Mutations in a minibinder against a Halobacillus DUF664 protein

The target is a DUF664 domain-containing protein from Halobacillus, and the sequence used may be one domain of it. The site spans helices, loops and strands, with many acidic side chains and a group of aromatic ones.

Target sequence: MALIFYEVESEKAFTSKIGELVWMMNHVRSVTVEEVRYLTVEALDQREDGGNSIGALLLHTAAIEYVHQVISFEHRDLNEKEAEQWGAALTLGEDAAEAIHSRPASFYIKQLEDVRSGTLERLKEKGDEWLFEQRTWPNGLVHNPYYLWFHVMEDEINHRGQIRALVRKSKSMN

Starting minibinder, 74 residues: SLEELENFLKAFEKQLKAFKKFLKAKRKGGSDEAAAEAFKEFKKPSSGIGFALFLVFYDDILAIYRRLKRAQQQ

The predicted pose of the binder on its target:
């Protein structure tokens, strides 16, 4: 059993609200990693017809976080190189099935860790006021970085539920 | 409105098709020229909103559209 505190607190390297956000993101991530840490390549590759594998969902989680770095820190869309690297994970489906398979859990966990390290380095440079910077989508809708980074956690939690369902189905078939 | 959501979804699906052509061109070890052409077509501003933002929220928008469509048909 992992030692996890259930009291939200601000991580020390960050300003107050950013540090609380980081705490929550790291907590969500630790639960995700524990769900998949000991899965075999076969379990990570399993998918139902028309569904996504656990491996694809894990790389998707990393890709979504990376996209939010580009949007929130750099105020731009993906360039061609980034689209090549993350595109299949972002779109999921058959493109992901063809591109994402035959990798151990350590591969996916490292992808998640590497992207998170970049996120944390960028967040260390920001103060809490950055979370509330008003941004406008091209269509006029308003948002801020706080919403964007909440959504990263929201997406991961949603896919963790899908991963758990796949794990349960794998066990019931064995 | 329902019409606005339909137009948005159509524009995004067109952009997504271009993106998938790009992925296939890169995956097969295919022509860098074909991949660049597909990426150029994908980057054309057809909806006025960035692809990355659309991709992140596409499922939410689709869910709203389906709810409204069901309500209209009753």
């Amino acid at each position: 059993m992992a030692l996890i505190f259930y009291e939200v607190e601000s991580e020390k390297a960050f300003t107050s609200k950013i540090g609380e956000l980081v705490w929550m993101m790291n907590h969500v991530r630790s639960v995700t990693v524990e769900e998949v840490r000991y899965l075999t390549v076969e379990a990570l590759d399993q998918r139902e017809d028309g569904g996504n594998s656990i491996g694809a969902l894990l790389l998707h989680t990393a890709a979504i976080e990376y996209v939010h770095q580009v949007i929130s820190f750099e105020h731009r869309d993906l360039n061609e190189k980034e689209a090549e690297q993350w595109g299949a994970a972002l779109t999921l489906g058959e493109d992901a099935a063809e591109a994402i398979h035959s990798r151990p859990a350590s591969f996916y966990i490292k992808q998640l860790e590497d992207v998170r390290s970049g996120t944390l380095e960028r967040l260390k440079e920001k103060g809490d006021e950055w979370l509330f910077e008003q941004r406008t989508w091209p269509n006029g809708l308003v948002h801020n970085p706080y919403y964007l980074w909440f959504h990263v956690m929201e997406d991961e939690i949603n896919h963790r539920g899908q991963i758990r369902a796949l794990v349960r189905k794998s066990k019931s078939m064995n | 409105s329902l019409e606005e959501l339909e137009n948005f979804l159509k524009a995004f699906e067109k952009q997504l098709k271009a993106f998938k052509k790009f992925l296939k061109a890169k995956r097969k070890g295919g022509s860098d020229e074909a991949a660049a052409e597909a990426f150029k077509e994908f980057k054309k501003p057809s909806s006025g909103i960035g692809f990355a933002l659309f991709l992140v929220f596409y499922d939410d928008i689709l869910a709203i559209y389906r709810r409204l469509k069901r309500a209209q048909q009753q």

Every structure and binding outcome here comes from prediction, and none from measurement. In the starting model, binder helix 1 lies along the target from Glu80 to Asp95, helix 2 meets the target around Asp77 to Ala83, and helix 3 reaches target Ile71, Trp137 and Tyr147. Each variant mutates the running best, initially the starting binder, and is compared with it.

With Phe19Gln + Leu23His, predicted affinity falls sharply. Binder Phe19 normally rests on target Ala83, Gly87 and Thr91, and binder Leu23 on target Gly87 and Asp95, but the variant cannot be placed reliably. Small target residues leave a shallow surface that probably needs nonpolar cover, although either mutation could be responsible. Neither is kept.

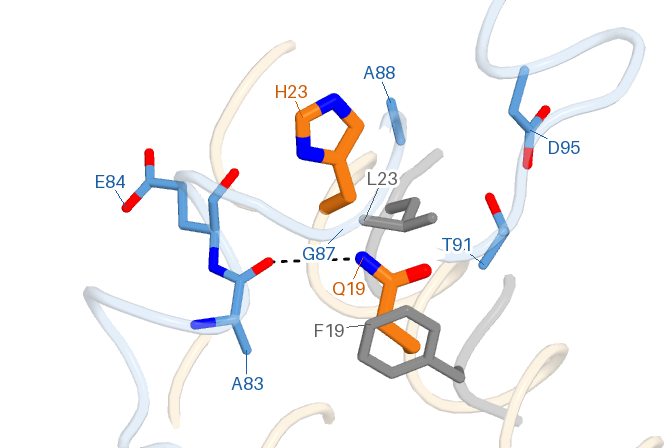
Phe19Gln + Leu23His near target Ala83, Gly87, Thr91 and Asp95, with old side chains in gray, new ones in orange and target residues in blue. Each close-up shows one of several predicted models, with close polar atoms joined by dashes; the text goes by what most predictions agree on, which may be fewer bonds.

Leu23Val + Ile49Val is predicted to be harmless, and the running best stands. Binder Val23 still reaches target Gly87 and Asp95 and adds Ala88, suggesting that a smaller nonpolar group can serve here. Binder loop residue 49 exchanges target Pro138 for His75, Arg76 and Trp137.

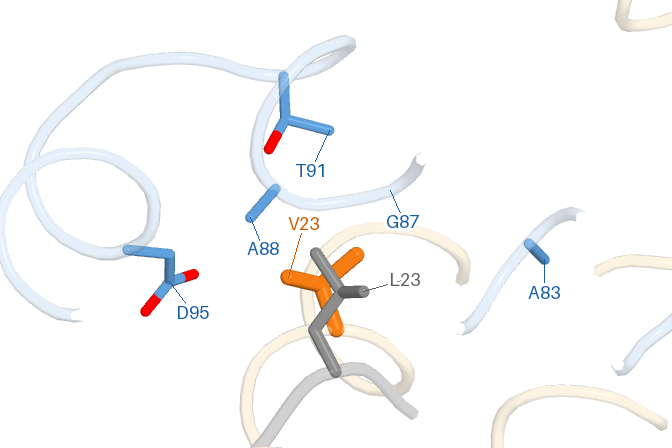
Leu23Val beside target Gly87, Ala88 and Asp95.

Phe22Ile + Leu55Ile causes a large fall in predicted affinity and is dropped. In the running best, binder Phe22 covers target Glu80, Ala83 and Glu84, while binder Leu55 meets target Leu90. The variant has no dependable binding position. Both replacements are hydrophobic, so shape may be the problem: isoleucine branches close to the backbone and reproduces neither a flat ring nor leucine's forked tip.

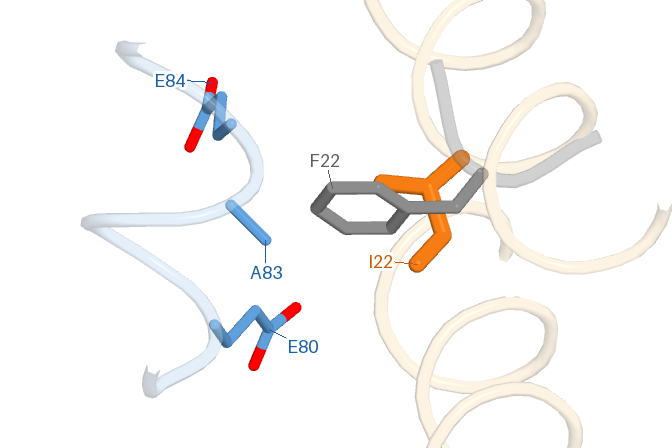
Phe22Ile against target Glu80, Ala83 and Glu84.

Ala35Met + Phe57Ala leaves predicted affinity about level and is not adopted. Binder residue 35 only grazes target Glu80 in either form. Binder residue 57 loses its packing with target Trp137 and Tyr147, while the backbone of binder Ala36 gains a hydrogen bond to target Glu80. Either the ring contributes little or its loss is offset.

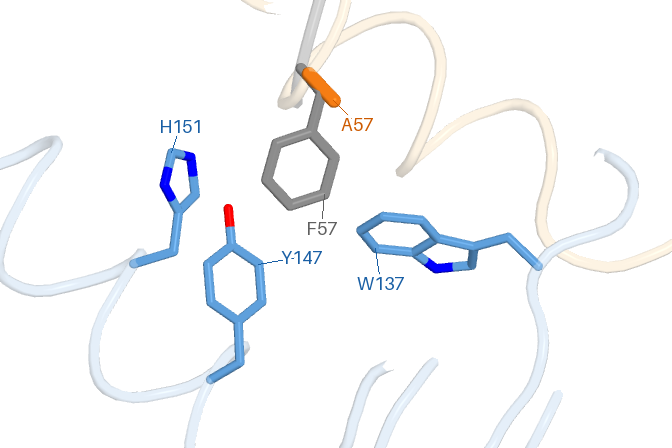
Phe57Ala near target Trp137, Tyr147 and His151.

Lys20Leu + Phe22His is predicted to be very harmful, so the starting binder remains. No trustworthy complex emerges. Binder Lys20 had only brushed target Asp95, which makes the well-packed binder Phe22 the likelier cause. Histidine is smaller and more polar, and both pairs that replace this phenylalanine fare badly, though neither isolates it.

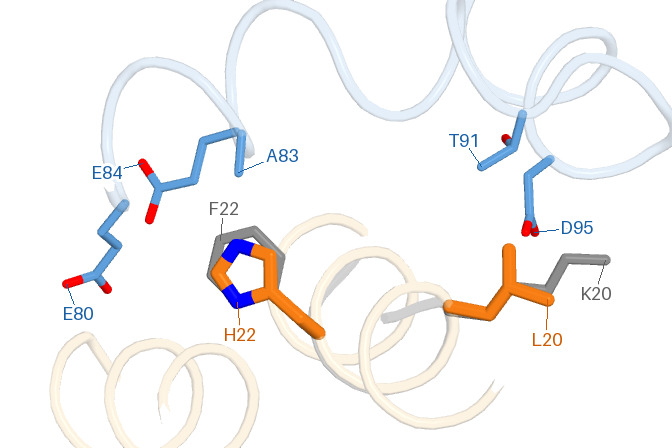
Lys20Leu + Phe22His with target Glu80, Ala83, Glu84 and Asp95.

With Ile49Ser + Gly50Asn, predicted affinity rises, and this variant becomes the running best. Binder residue 49 gives up its contact with target Pro138, while binder Asn50 settles against target Asp77, which glycine hardly reached. A polar side chain may suit this polar target loop, but the two mutations cannot be separated here.

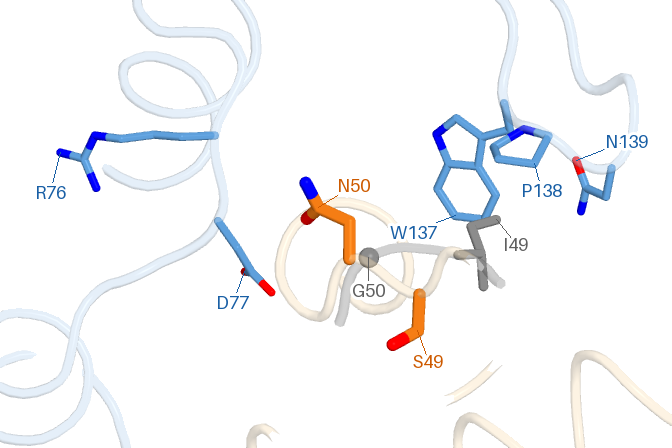
Ile49Ser + Gly50Asn near target Arg76, Asp77 and Pro138.

Leu16Gln + Leu53Asn lowers predicted affinity and is discarded. Binder residue 16 loses a marginal contact with target Thr91. Binder residue 53 trades packing on target Ile71 and Trp137 for a hydrogen bond to target Asn139, and binder Phe8 and Phe54 also come away from that tryptophan. The new bond probably cannot repay the lost hydrophobic burial.

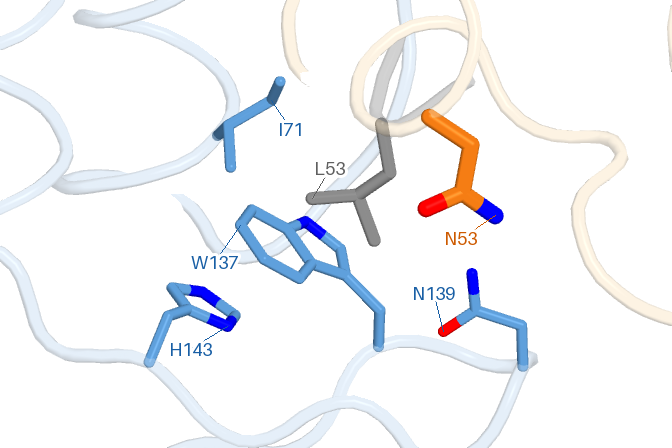
Leu53Asn among target Ile71, Trp137, Asn139 and His143.

Asn50Gly + Phe57Leu is predicted to be harmful and is not kept. Glycine at binder position 50 only skims target Asp77 and Pro138. Binder Leu57 holds target Trp137 and Tyr147 but loses Leu141, His143 and Leu148, and binder Asp60 ends up near the like-charged target Glu154. Since the earlier pair containing Phe57Ala was tolerated, losing the asparagine is the more plausible cause.

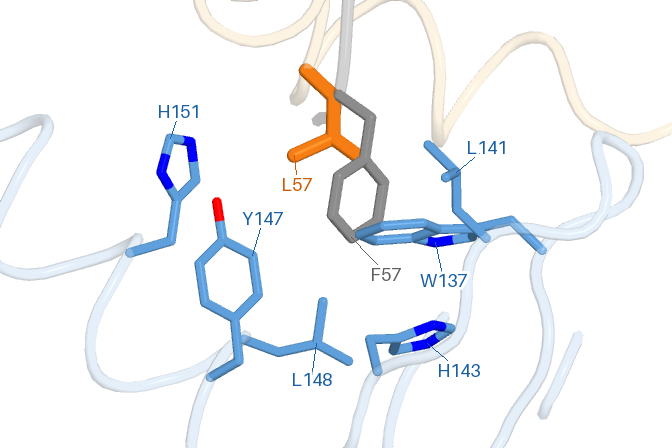
Phe57Leu among target Trp137, Leu141, His143, Tyr147 and Leu148.

Phe8Ile + Phe54Thr raises predicted affinity, and both mutations are carried forward. Each of the old rings leaned on target Trp137. Binder Thr54 keeps that contact, binder Ile8 meets target Asn139 instead, and binder Ile61 now reaches the tryptophan. Binder Leu53 adds target His143, and binder Lys43 hydrogen bonds to the backbone of target Leu78. Less bulk may let the neighbouring side chains fit more closely.

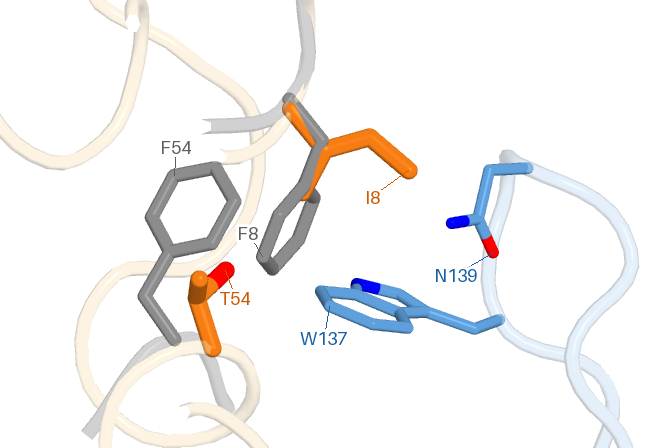
Phe8Ile + Phe54Thr beside target Trp137 and Asn139.

With Arg27Thr + Phe51Met, predicted affinity falls steeply, and the running best is retained. Binder Arg27 formed salt bridges with target Asp95 and Glu98, whereas the short, neutral threonine makes no lasting contact. Binder Met51 preserves the backbone hydrogen bond to target Asp77 and adds packing on target Leu78. Lost charge pairing is a reasonable explanation, but removing the ring may also matter, and binder Leu53 and Phe57 both lose target His143.

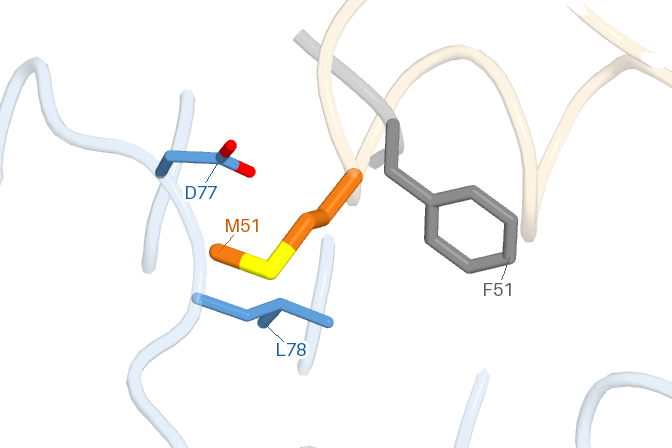
Phe51Met next to target Asp77 and Leu78.

Lys26Asp + Asp60Glu makes little difference to predicted affinity and is set aside. Binder residue 26 still lies against target Glu84, but their salt bridge becomes a meeting of like charges. Binder residue 60 loses its hydrogen bond to target Tyr147 and approaches target Glu154. A new salt bridge from binder Lys43 to target Asp77 may compensate, though the contacts do not fully explain the tolerance.

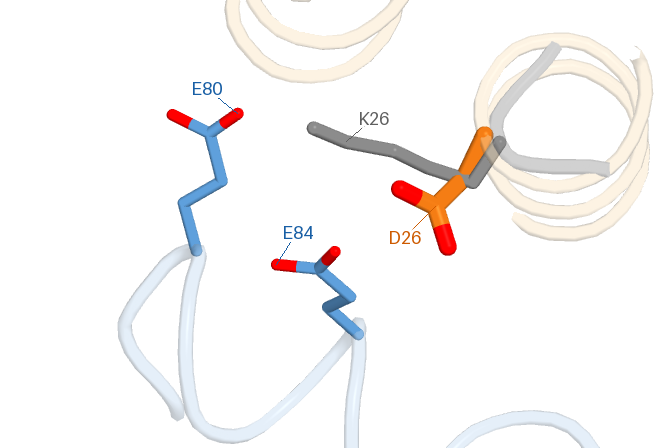
Lys26Asp near target Glu80 and Glu84.

Lys20Ala + Phe51Lys is predicted to be strongly harmful and is rejected. The model finds no reliable placement. Binder Lys20 had only faint contact with target Thr91 and Asp95, and binder Phe51 bonded to target Asp77 through its backbone. Its ring may support the start of binder helix 3, but each of these positions has now changed in two badly faring pairs, so neither can be singled out.

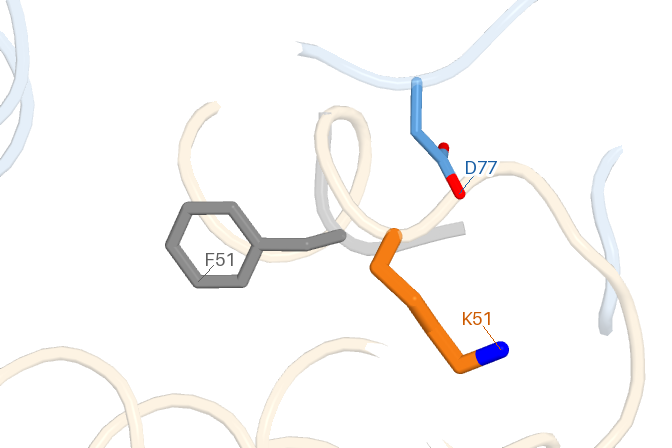
Phe51Lys beside target Asp77.

Glu3Ala + Phe39Trp is predicted to be helpful and gives a new running best. Binder residue 3 has no stable target contact before or after. Binder Trp39 keeps target Asn79 and Glu80 and extends to Ala83, although binder Lys43 loses its bond to target Leu78. The broader ring plausibly covers this surface better, while an indirect contribution from the helix-favoring alanine remains possible.

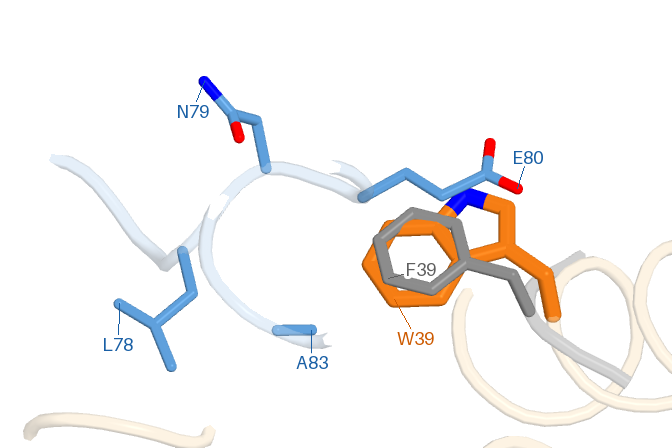
Phe39Trp against target Leu78, Asn79, Glu80 and Ala83.

After Phe57Leu + Asp60Glu, predicted affinity holds roughly steady, and the running best stays. Binder Leu57 retains target Tyr147 and gains His151 while losing Trp137, His143 and Leu148. Binder residue 60 again swaps its bond to target Tyr147 for proximity to target Glu154. Neither the ring nor that hydrogen bond appears essential.

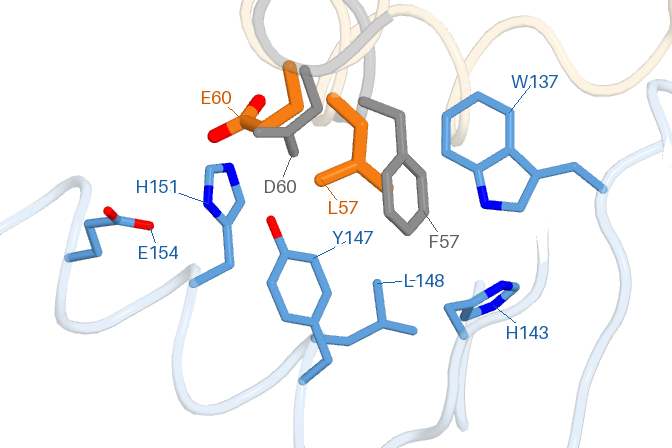
Phe57Leu + Asp60Glu near target Trp137, Tyr147, His151 and Glu154.

Lys24Arg + Phe57Leu is predicted to be harmless but brings no clear gain and is not kept. Binder Arg24 forms a salt bridge with target Asp95, which lysine scarcely touched, while binder Leu23 loses that aspartate. Binder Leu57 sits against target Trp137, Tyr147 and His151. Leucine's repeated tolerance supports the inference that Asn50Gly drove the earlier fall.

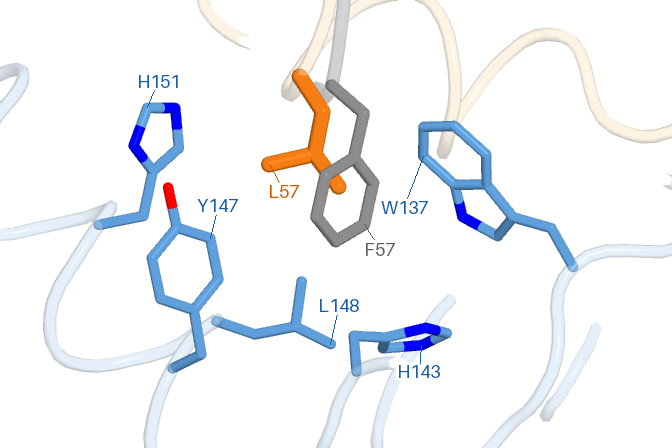
Phe57Leu with target Trp137, His143, Tyr147, Leu148 and His151.

The overall best design carries Glu3Ala + Phe8Ile + Phe39Trp + Ile49Ser + Gly50Asn + Phe54Thr. Its predicted affinity is far above that of the start, and its interface is modelled with confidence.

Final sequence: SLAELENILKAFEKQLKAFKKFLKAKRKGGSDEAAAEAWKEFKKPSSGSNFALTLVFYDDILAIYRRLKRAQQQ

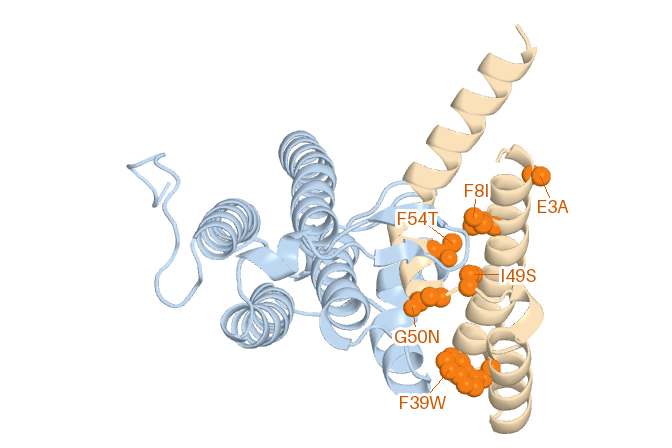
The whole final complex, with the target in pale blue, the binder in pale orange and side chains that differ from the start as orange spheres.

The predictions favor broad nonpolar cover of the target from Asn79 to Thr91, supplied by binder Phe19, Phe22 and Trp39, with leucine or valine at position 23 and leucine at 55. They also favor binder Arg27 opposite target Asp95 and Glu98. Beside target Asp77, the preferred binder loop has Ser49 and Asn50, the latter bonding to the backbone of target Arg76 in the final model, while the backbones of binder Phe51 and Ala52 hold the aspartate. Around target Trp137 and Asn139, they favor hydrophobic binder Leu53, with Ile8 and Thr54 in place of bulky rings.

Because the mutations came in pairs, these single-position preferences are inferences. Binder positions 24, 26, 57 and 60 appear more forgiving, and an added salt bridge or hydrogen bond does not guarantee higher predicted affinity. The predictions argue against making binder positions 19, 23 or 53 polar, replacing the rings at 22 or 51, removing the positive charge at 27 and possibly 20, or returning position 50 to glycine.